The target is an anti-sigma factor antagonist from Actinomycetes.

Target sequence (residues carry no prefix): MAEEPLVGTQHTEPAQSPGGLSVLTAVTGDVHVVTPAGEIDHHTGDDLKRALDEVIGAARPRVVLDMRQIGFMDSSGINLLLTAHRAATEAGGWLRLAALTEAVLRTLQLVGVDTVIDCHPTVDQALTG

Starting antibody Fv (heavy chain H:, light chain L:, each numbered sequentially): VH: QVQLQESGPGLVKPSETLSLTCTVSGFSVEEHTWHWVRQAPGKGLEWLGVILPYGFTYYNTPFTSRLTISVDTSKNQFSLKLSSVTAADTAVYYCARLQRGSNDHWGQGTLVTVSS VL: EIVLTQSPDFQSVTPKEKVTITCRASQSVGNYLHWYQQKPDQSPKLLIKHASTLVSGIPSRFSGSGSGTDFTLTINSLEAEDAATYYCQQLSASSLTFGQGTKLEIK

Folding the sequences together gives this model.
């Protein structure tokens, strides 16, 4: 006999969000550190795009994207990174990547994106350039 | 396995547009990053610019007003156009796939002479 | 934006000698500095990536060192086929530059 989980609290506490991407933004000095967690694909990319658009909207945006919690990224993620990098550069600022997982780093290297977007092993290194 | 081959006219008249094409085999041109580099006779290597997936381009500052890099996916090619050329644009032009973590790939280079 | 200055511009060397070539960046490039070899009438060839990592297939007599702004390429027993021009190259956000080159000739 299977016992049902207690269901009476679901209407007062929403169900877990569908598997998606969470994004936290912090400021260190004049640099925004954007920290996504999850996977970046065509389903989840809009959340990261909105977060990046907000920080890049400032004059001379300085952005570090902390990728340590991203285990997978597809071609839509590459397009998002390139779009954000171009927008930051055009606004007189920069976008740098930090702490890429081995799988994501290998993908960027195969495509050649890492020849244009700076990739650093740690956030601290990305902050200093 | 990956091969790059430059093609185009070897002689261009001053004030005209220099146009070169790089034919790519082994990779899909739209899925990778491609560079143009040149070398004037007896001089060093000079980076001209790059095209990334989705048509993003970055040009070396002296060339921003004269340089266009583009992709033709139907022919698996990328191209260079440099307008208003002078004798100073005489050089060997290389197309290249430059990577930080694995093999670079360079074309053999093609000499373009700007002369009347 | 980032200028790479190599030294010397030219050096005439004897086989078996140790050769040192330097590259100075106008601002820090971390370890994102690469070394290329170019022989006459040939395309450039990558020797050293990330300041000190020897590319597969390159002879172990080549080595690189440095970080930040000051970098060195060393050839530890020059061979006749090492006569070439050597370039340092850096990659940074939307910018790629080469040093002016160092030409090595065999005496």
């Amino acid at each position: 006999m299977a016992e049902e989980p207690l269901v009476g609290t679901q209407h007062t506490e929403p169900a877990q969000s569908p598997g998606g991407l969470s994004v936290l933004t912090a400021v260190t000095g004049d640099v925004h550190v954007v920290t996504p967690a999850g996977e970046i694909d065509h389903h989840t990319g809009d959340d990261l795009k909105r977060a990046l658009d907000e920080v890049i909207g400032a004059a001379r945006p300085r952005v570090v994207l902390d990728m340590r919690q991203i285990g997978f990224m597809d071609s839509s993620g590459i397009n998002l990174l390139l779009t954000a990098h171009r927008a930051a550069t055009e606004a007189g600022g920069w976008l740098r990547l930090a702490a890429l997982t081995e799988a994501v780093l290998r993908t960027l290297q195969l495509v050649g994106v890492d020849t244009v977007i700076d990739c650093h092993p740690t956030v601290d290194q990305a902050l200093t350039g | 396995q990956v091969q790059l081959q430059e093609s185009g006219p070897g002689l261009v008249k001053p004030s005209e547009t220099l146009s070169l094409t790089c034919t790519v085999s082994g990779f899909s041109v739209e899925e990778h990053t491609w560079h143009w580099v040149r070398q004037a006779p007896g001089k060093g290597l000079e980076w001209l610019g790059v095209i990334l997936p989705y048509g993003f381009t970055y040009y070396n500052t002296p060339f921003t007003s004269r340089l266009t890099i583009s992709v033709d996916t139907s022919k698996n090619q990328f191209s260079l156009k440099l307008s208003s050329v002078t004798a100073a644009d005489t050089a060997v032009y290389y197309c290249a796939r430059l990577q930080r973590g694995s093999n670079d790939h360079w074309g053999q280079g093609t000499l373009v002479t700007v002369s009347s | 934006e980032i200028v790479l200055t190599q030294s010397p511009d030219f050096q005439s060397v004897t086989p078996k000698e140790k050769v040192t070539i330097t590259c100075r960046a106008s601002q820090s490039v971390g370890n994102y500095l690469h070394w290329y070899q170019q022989k006459p009438d040939q395309s450039p060839k990558l020797l050293i990536k990330h300041a000190s990592t020897l590319v597969s297939g390159i002879p172990s007599r080549f080595s690189g060192s440095g970080s930040g702004t000051d970098f060195t390429l060393t050839i530890n027993s020059l061979e006749a086929e090492d006569a070439a021009t050597y370039y340092c190259q850096q990659l940074s956000a939307s910018s790629l530059t080469f040093g002016q080159g160092t030409k090595l000739e065999i005496k």

All structures and outcomes here come from computation, and none was measured in an experiment.

The first design changes H:Arg100 to His in CDR-H3. The arginine lies against Asp114, hydrogen bonds to its backbone and forms a salt bridge with Asp118. The variant's affinity is estimated to be far lower than that of the starting design, which remains the reference, meaning the best design so far. No reliable bound structure emerges. Histidine is shorter and mostly uncharged, so it probably suits this acidic patch poorly.

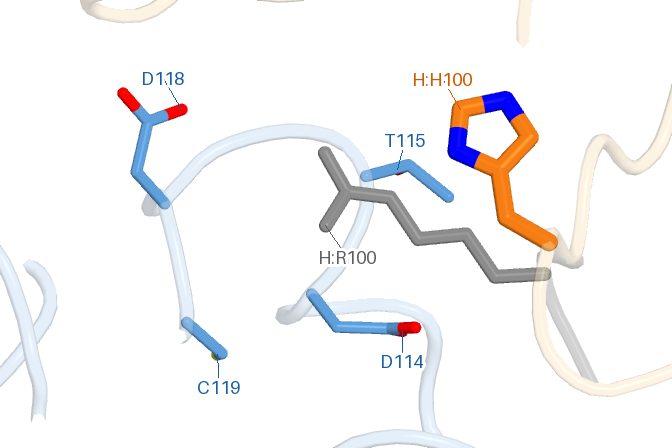
H:Arg100 to His near Asp114, Thr115 and Asp118, with the old side chain in gray, the new one in orange and target residues in blue. Here and below, any dashes link polar atoms that lie close in one sampled model; the discussion ignores those that don't recur across predictions.

Changing H:Arg100 to Gly removes the side chain that meets Asp114 and Asp118. This is predicted to leave the antibody a weaker binder, and the arginine stays. The variant's placement is uncertain, but glycine offers neither charge nor packing surface and may also loosen the loop.

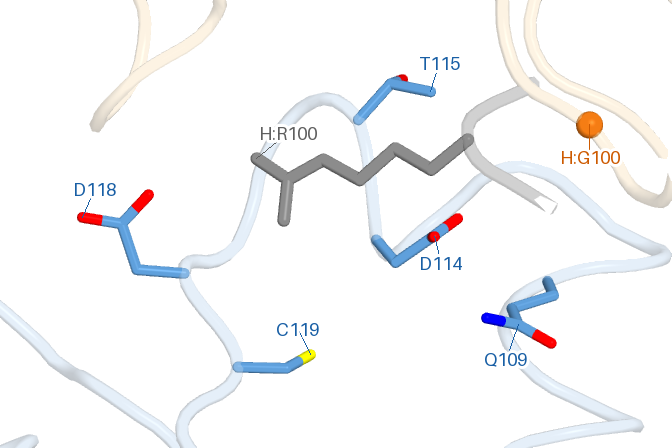
H:Arg100 to Gly, laid onto the reference pose, near Asp114, Thr115 and Asp118.

The next design changes H:Gly101 to Ser, where the glycine only grazes Gln109. With this substitution, engagement with the target will likely be enhanced, and the design becomes the reference. The serine rests against Gln109, while a hydrogen bond from L:Tyr32 to the Cys119 backbone disappears. A small side chain plausibly fills spare room and makes the loop less flexible.

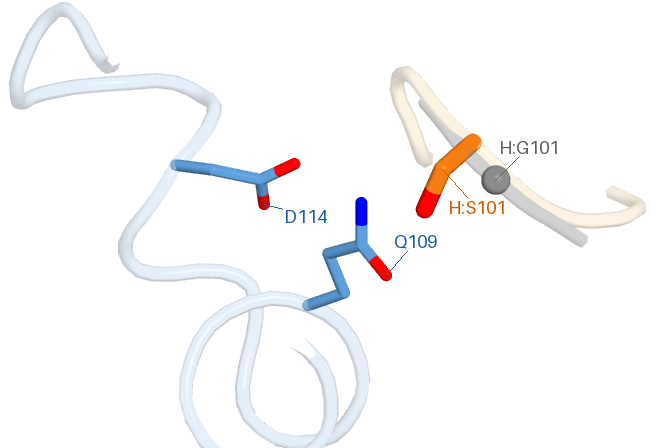
H:Gly101 to Ser, with Gln109 and Asp114.

Three substitutions come together: H:Tyr54 to Lys, H:Thr57 to Gln and L:Ser94 to Leu. In CDR-H2, the tyrosine hydrogen bonds to the Ser75 backbone and lies against Asn79, and the threonine's backbone bonds to Arg86. The serine, in CDR-L3, lightly brushes His85, Thr115 and Val116. The combination is predicted to hurt binding badly and is dropped. There is no dependable model of the complex. Losing the aromatic ring against the helix may matter, but the three effects cannot be separated.

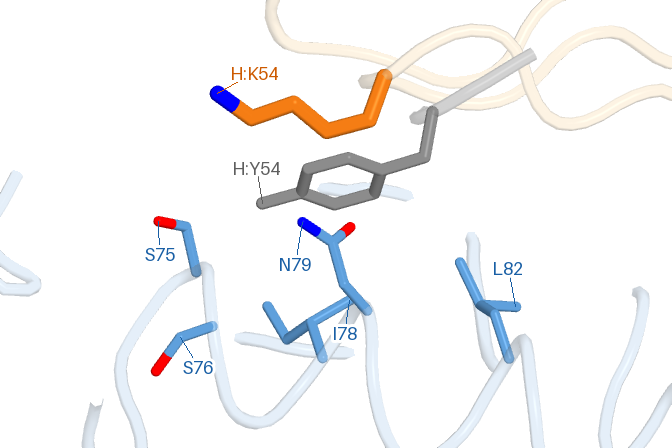
H:Tyr54 to Lys, with Ser75, Ile78 and Asn79.

H:Phe56 to Val replaces a CDR-H2 ring that covers Leu82, Thr83 and Arg86 on a target helix. When it is modeled, the complex is strongly destabilized, so the reference stands. The new contacts cannot be assigned with confidence. Valine is also hydrophobic, which suggests that the site needs the reach and broad face of the ring as well as its nonpolar character.

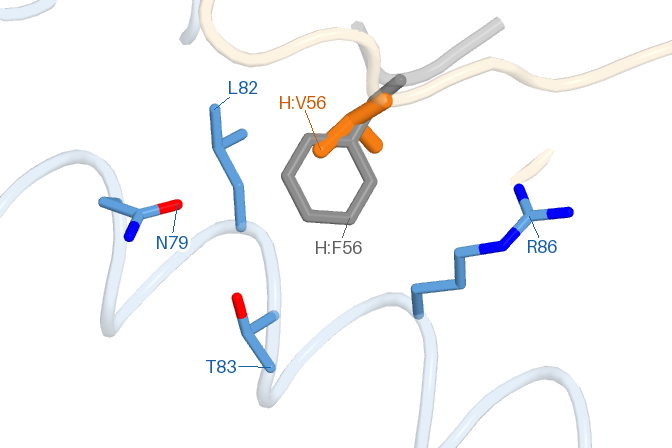
H:Phe56 to Val, with Leu82, Thr83 and Arg86.

In the same loop, H:Pro53 to Tyr alters a residue that sits against Val111. With tyrosine in place, the target is expected to be engaged far worse than by the reference, and proline is kept. No convincing pose is found. The large ring may not fit beside Val111, and the loop may depend on proline's rigid backbone.

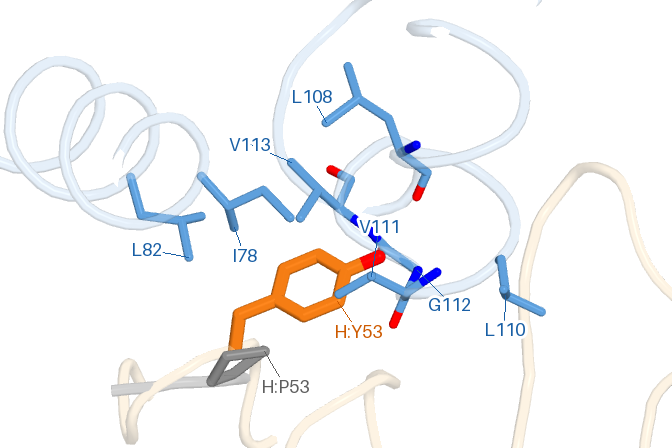
H:Pro53 to Tyr, laid onto the reference pose, near Ile78, Leu82 and Val111.

L:Asn31 to Ser changes a CDR-L1 residue with no consistent target contact. The variant's affinity is estimated to be close to that of the reference, and it is not adopted. The serine makes no lasting contact either, as suits a position outside the interface. L:Tyr32 regains its bond to the Cys119 backbone without evident benefit, so that bond probably counts for little.

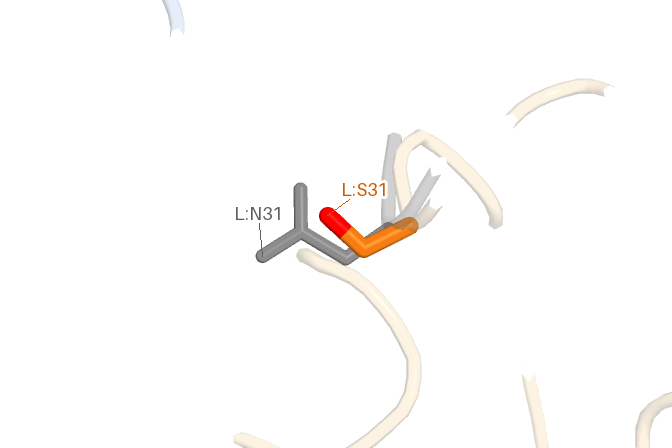
L:Asn31 to Ser, with the reference laid onto the new pose and no target residue near enough to draw.

Back in CDR-H3, H:Gln99 to Leu replaces a residue that hydrogen bonds to the Gln109 backbone. The substitution leaves the antibody a stronger predicted binder and gives a new reference. Leucine only skims the stretch from Gln109 to Gly112. Elsewhere, L:Ser94 gains a backbone-to-backbone bond with Thr115, while H:His32 stops packing against Leu110 and H:Tyr58 loses its bond to His85. These contacts do not readily explain the gain, though leucine may be cheaper to shield from water than a polar amide.

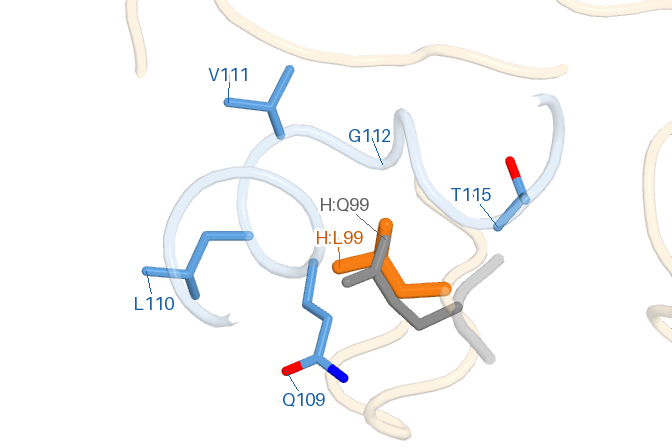
H:Gln99 to Leu, with Gln109, Leu110, Val111 and Gly112.

H:Glu31 to Trp puts a large ring in CDR-H1, where the glutamate hardly reaches Val111. If the binder takes this on, its engagement will likely improve, and the design becomes the reference. The tryptophan leans against Ser75. H:Tyr58 now both bonds to and packs against His85, while the L:Ser94 bond to Thr115 is lost. The added contact surface may help, as may the removal of glutamate from beside a hydrophobic residue.

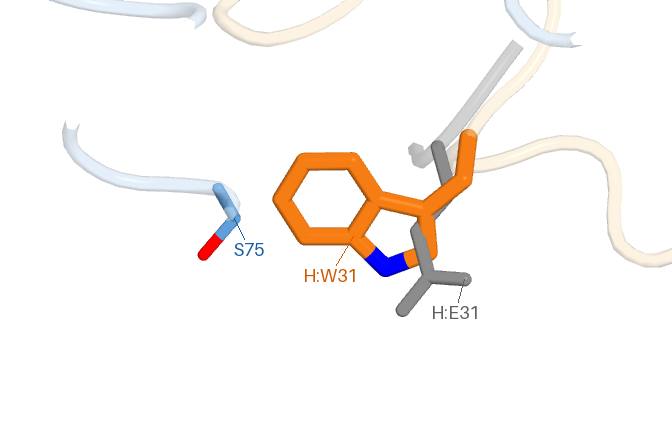
H:Glu31 to Trp, with Ser75.

The next substitution is H:Arg100 to Leu. In the current reference, the arginine packs against Asp114 and Thr115, bonds to the Asp114 backbone and pairs with Asp118. The change is computed to hurt binding severely and is discarded. Although the bound arrangement is unresolved, the result suggests that hydrocarbon bulk cannot replace a long, charged hydrogen bond donor here.

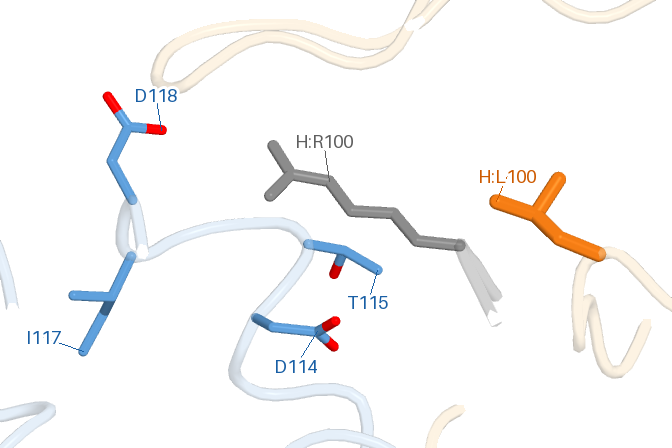
H:Arg100 to Leu, laid onto the reference pose, near Asp114, Thr115 and Asp118.

H:Ser102 to Phe enlarges a CDR-H3 residue that has no stable contact with the target. In the model, the stability of the complex is about the same, so serine stays. The ring settles against Gln109 and Leu110, and L:Ser94 regains its backbone bond with Thr115. However, H:Tyr58 no longer packs against His85, and H:Arg100 loses its salt bridge to Asp118. The gains and losses plausibly cancel.

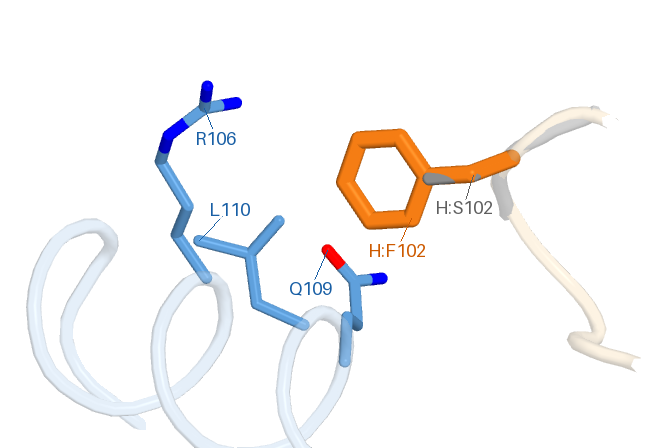
H:Ser102 to Phe, with Arg106, Gln109 and Leu110.

H:Arg100 to Val puts a short, branched side chain where arginine meets Asp114, Thr115 and Asp118. With valine in place, predicted engagement is far worse than for the reference, which is retained. The valine holds no steady contact with the target. It is probably too short to reach the acidic patch and has no polar group to offer it.

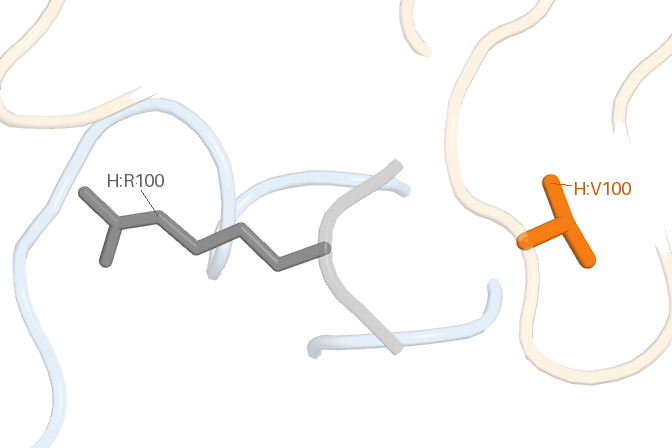
H:Arg100 to Val, with the reference laid onto the new pose and no target residue near enough to draw.

H:Leu98 to Thr alters a CDR-H3 residue that just grazes Thr115. The variant's affinity is estimated to be far below that of the reference, and leucine is kept. No trustworthy pose results, and so slight a contact does not explain so large a loss. Leucine may support the loop's shape from within the antibody, which a smaller, polar threonine might fail to do.

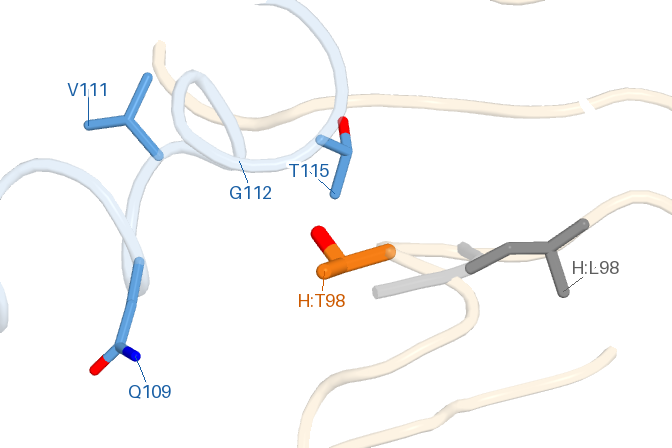
H:Leu98 to Thr, with Val111, Gly112 and Thr115.

Another design combines H:Trp31 to Asp, H:Tyr54 to Phe and L:Ser94 to Pro. In the reference, the tryptophan rests on Ser75, the tyrosine bonds to the Ser75 backbone and touches Asn79, and the serine lies against Val116. Together the substitutions are predicted to make a stronger binder, and all three enter the reference.

H:Phe54 lacks the hydroxyl but packs along Ser75, Ile78 and Asn79. H:Asp31 only brushes Val111, L:Pro94 has no persistent contact, and H:Tyr58 loses its packing against His85. A better seat for the ring on the helix is one possible reason, and a stiffer CDR-L3 another, but no single substitution can be credited.

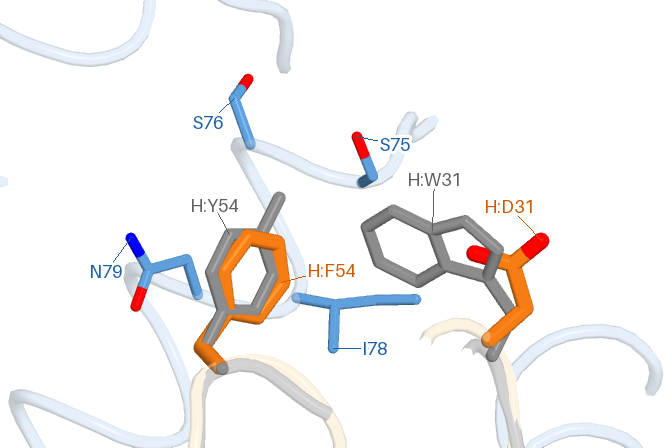
H:Tyr54 to Phe and H:Trp31 to Asp, with Ser75, Ile78 and Asn79.

L:Ala93 to Gly removes the methyl group from a CDR-L3 residue that contacts Val116. Engagement will likely be preserved, and the reference is unchanged. The glycine makes only glancing contact with Thr115, so the alanine's packing appears to contribute little.

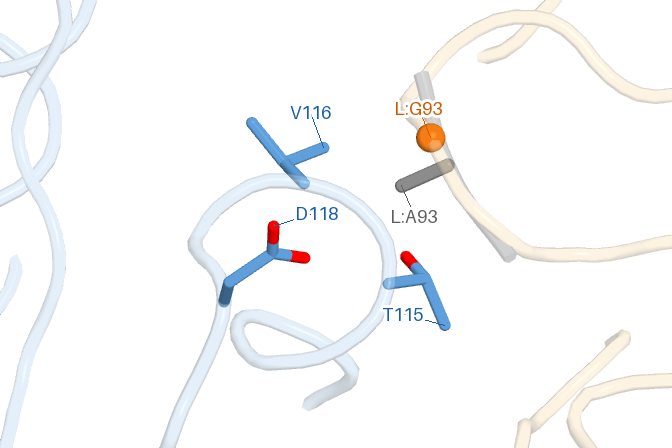
L:Ala93 to Gly, with Thr115, Val116 and Asp118.

H:Thr33 to Asp, H:Arg97 to Tyr and H:Ser102 to Ile are made together. The threonine, in CDR-H1, forms two hydrogen bonds with the Val111 backbone, one through its own backbone. In CDR-H3, the arginine bonds to the Leu110 backbone, and the serine lightly touches Leu110. The combination is predicted to hurt binding greatly and is not kept. No reliable complex is obtained, and the loss cannot be assigned to one substitution. A plausible reading is that the target's backbone carbonyls need well-placed donors, a role that aspartate cannot fill and tyrosine may miss.

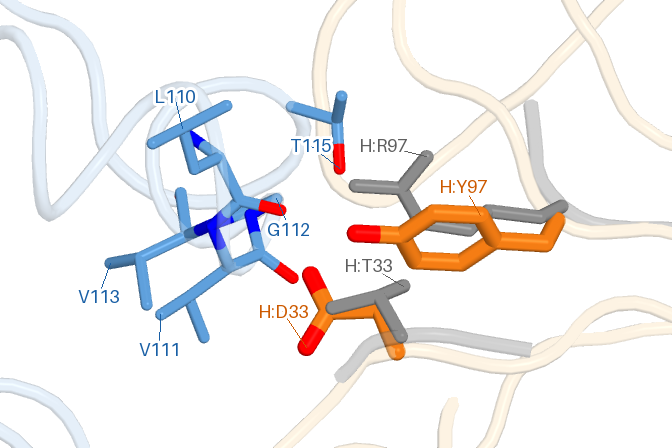
H:Thr33 to Asp and H:Arg97 to Tyr, laid onto the reference pose, near Leu110, Val111 and Gly112.

The best design overall is predicted to bind far better than the start. Its net substitutions are H:Glu31 to Asp, H:Tyr54 to Phe, H:Gln99 to Leu, H:Gly101 to Ser and L:Ser94 to Pro.

Final sequence: VH: QVQLQESGPGLVKPSETLSLTCTVSGFSVEDHTWHWVRQAPGKGLEWLGVILPFGFTYYNTPFTSRLTISVDTSKNQFSLKLSSVTAADTAVYYCARLLRSSNDHWGQGTLVTVSS VL: EIVLTQSPDFQSVTPKEKVTITCRASQSVGNYLHWYQQKPDQSPKLLIKHASTLVSGIPSRFSGSGSGTDFTLTINSLEAEDAATYYCQQLSAPSLTFGQGTKLEIK

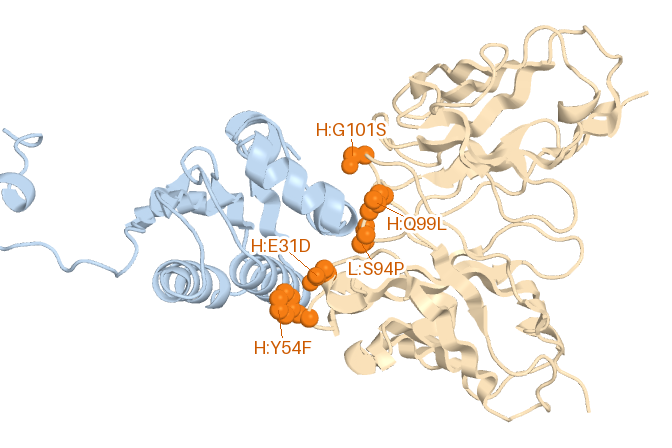
The final complex, with the target in pale blue, the binder in pale orange and side chains that differ from the start as orange spheres.

Against this target, the predictions favor an interface carried by the heavy chain. Along the helix from Ser75 to Arg86, they favor aromatic rings in CDR-H2: H:Phe54, H:Phe56 and H:Tyr58, supported by H:Leu52 and a backbone bond from H:Thr57. Around Leu110 and Val111, they favor a compact H:Pro53 and keeping the hydrogen bonds from H:His32, H:Thr33 and H:Arg97 to the target's backbone, although those three residues are not tested singly.

In CDR-H3, the preferred residues are the hydrophobic H:Leu98 and H:Leu99, a small H:Ser101 against Gln109, and the long, positive H:Arg100 at Asp114. That arginine outperforms His, Gly, Leu and Val. Its salt bridge to Asp118 is absent from the final model, so its reach and hydrogen bonding may matter more than that particular pairing.

The predictions argue against shrinking H:Phe56, putting a bulky ring in place of H:Pro53, making H:Leu98 small and polar, or replacing H:Arg100. L:Asn31, L:Ala93 and H:Ser102 each tolerate the single substitution tried, with no predicted gain.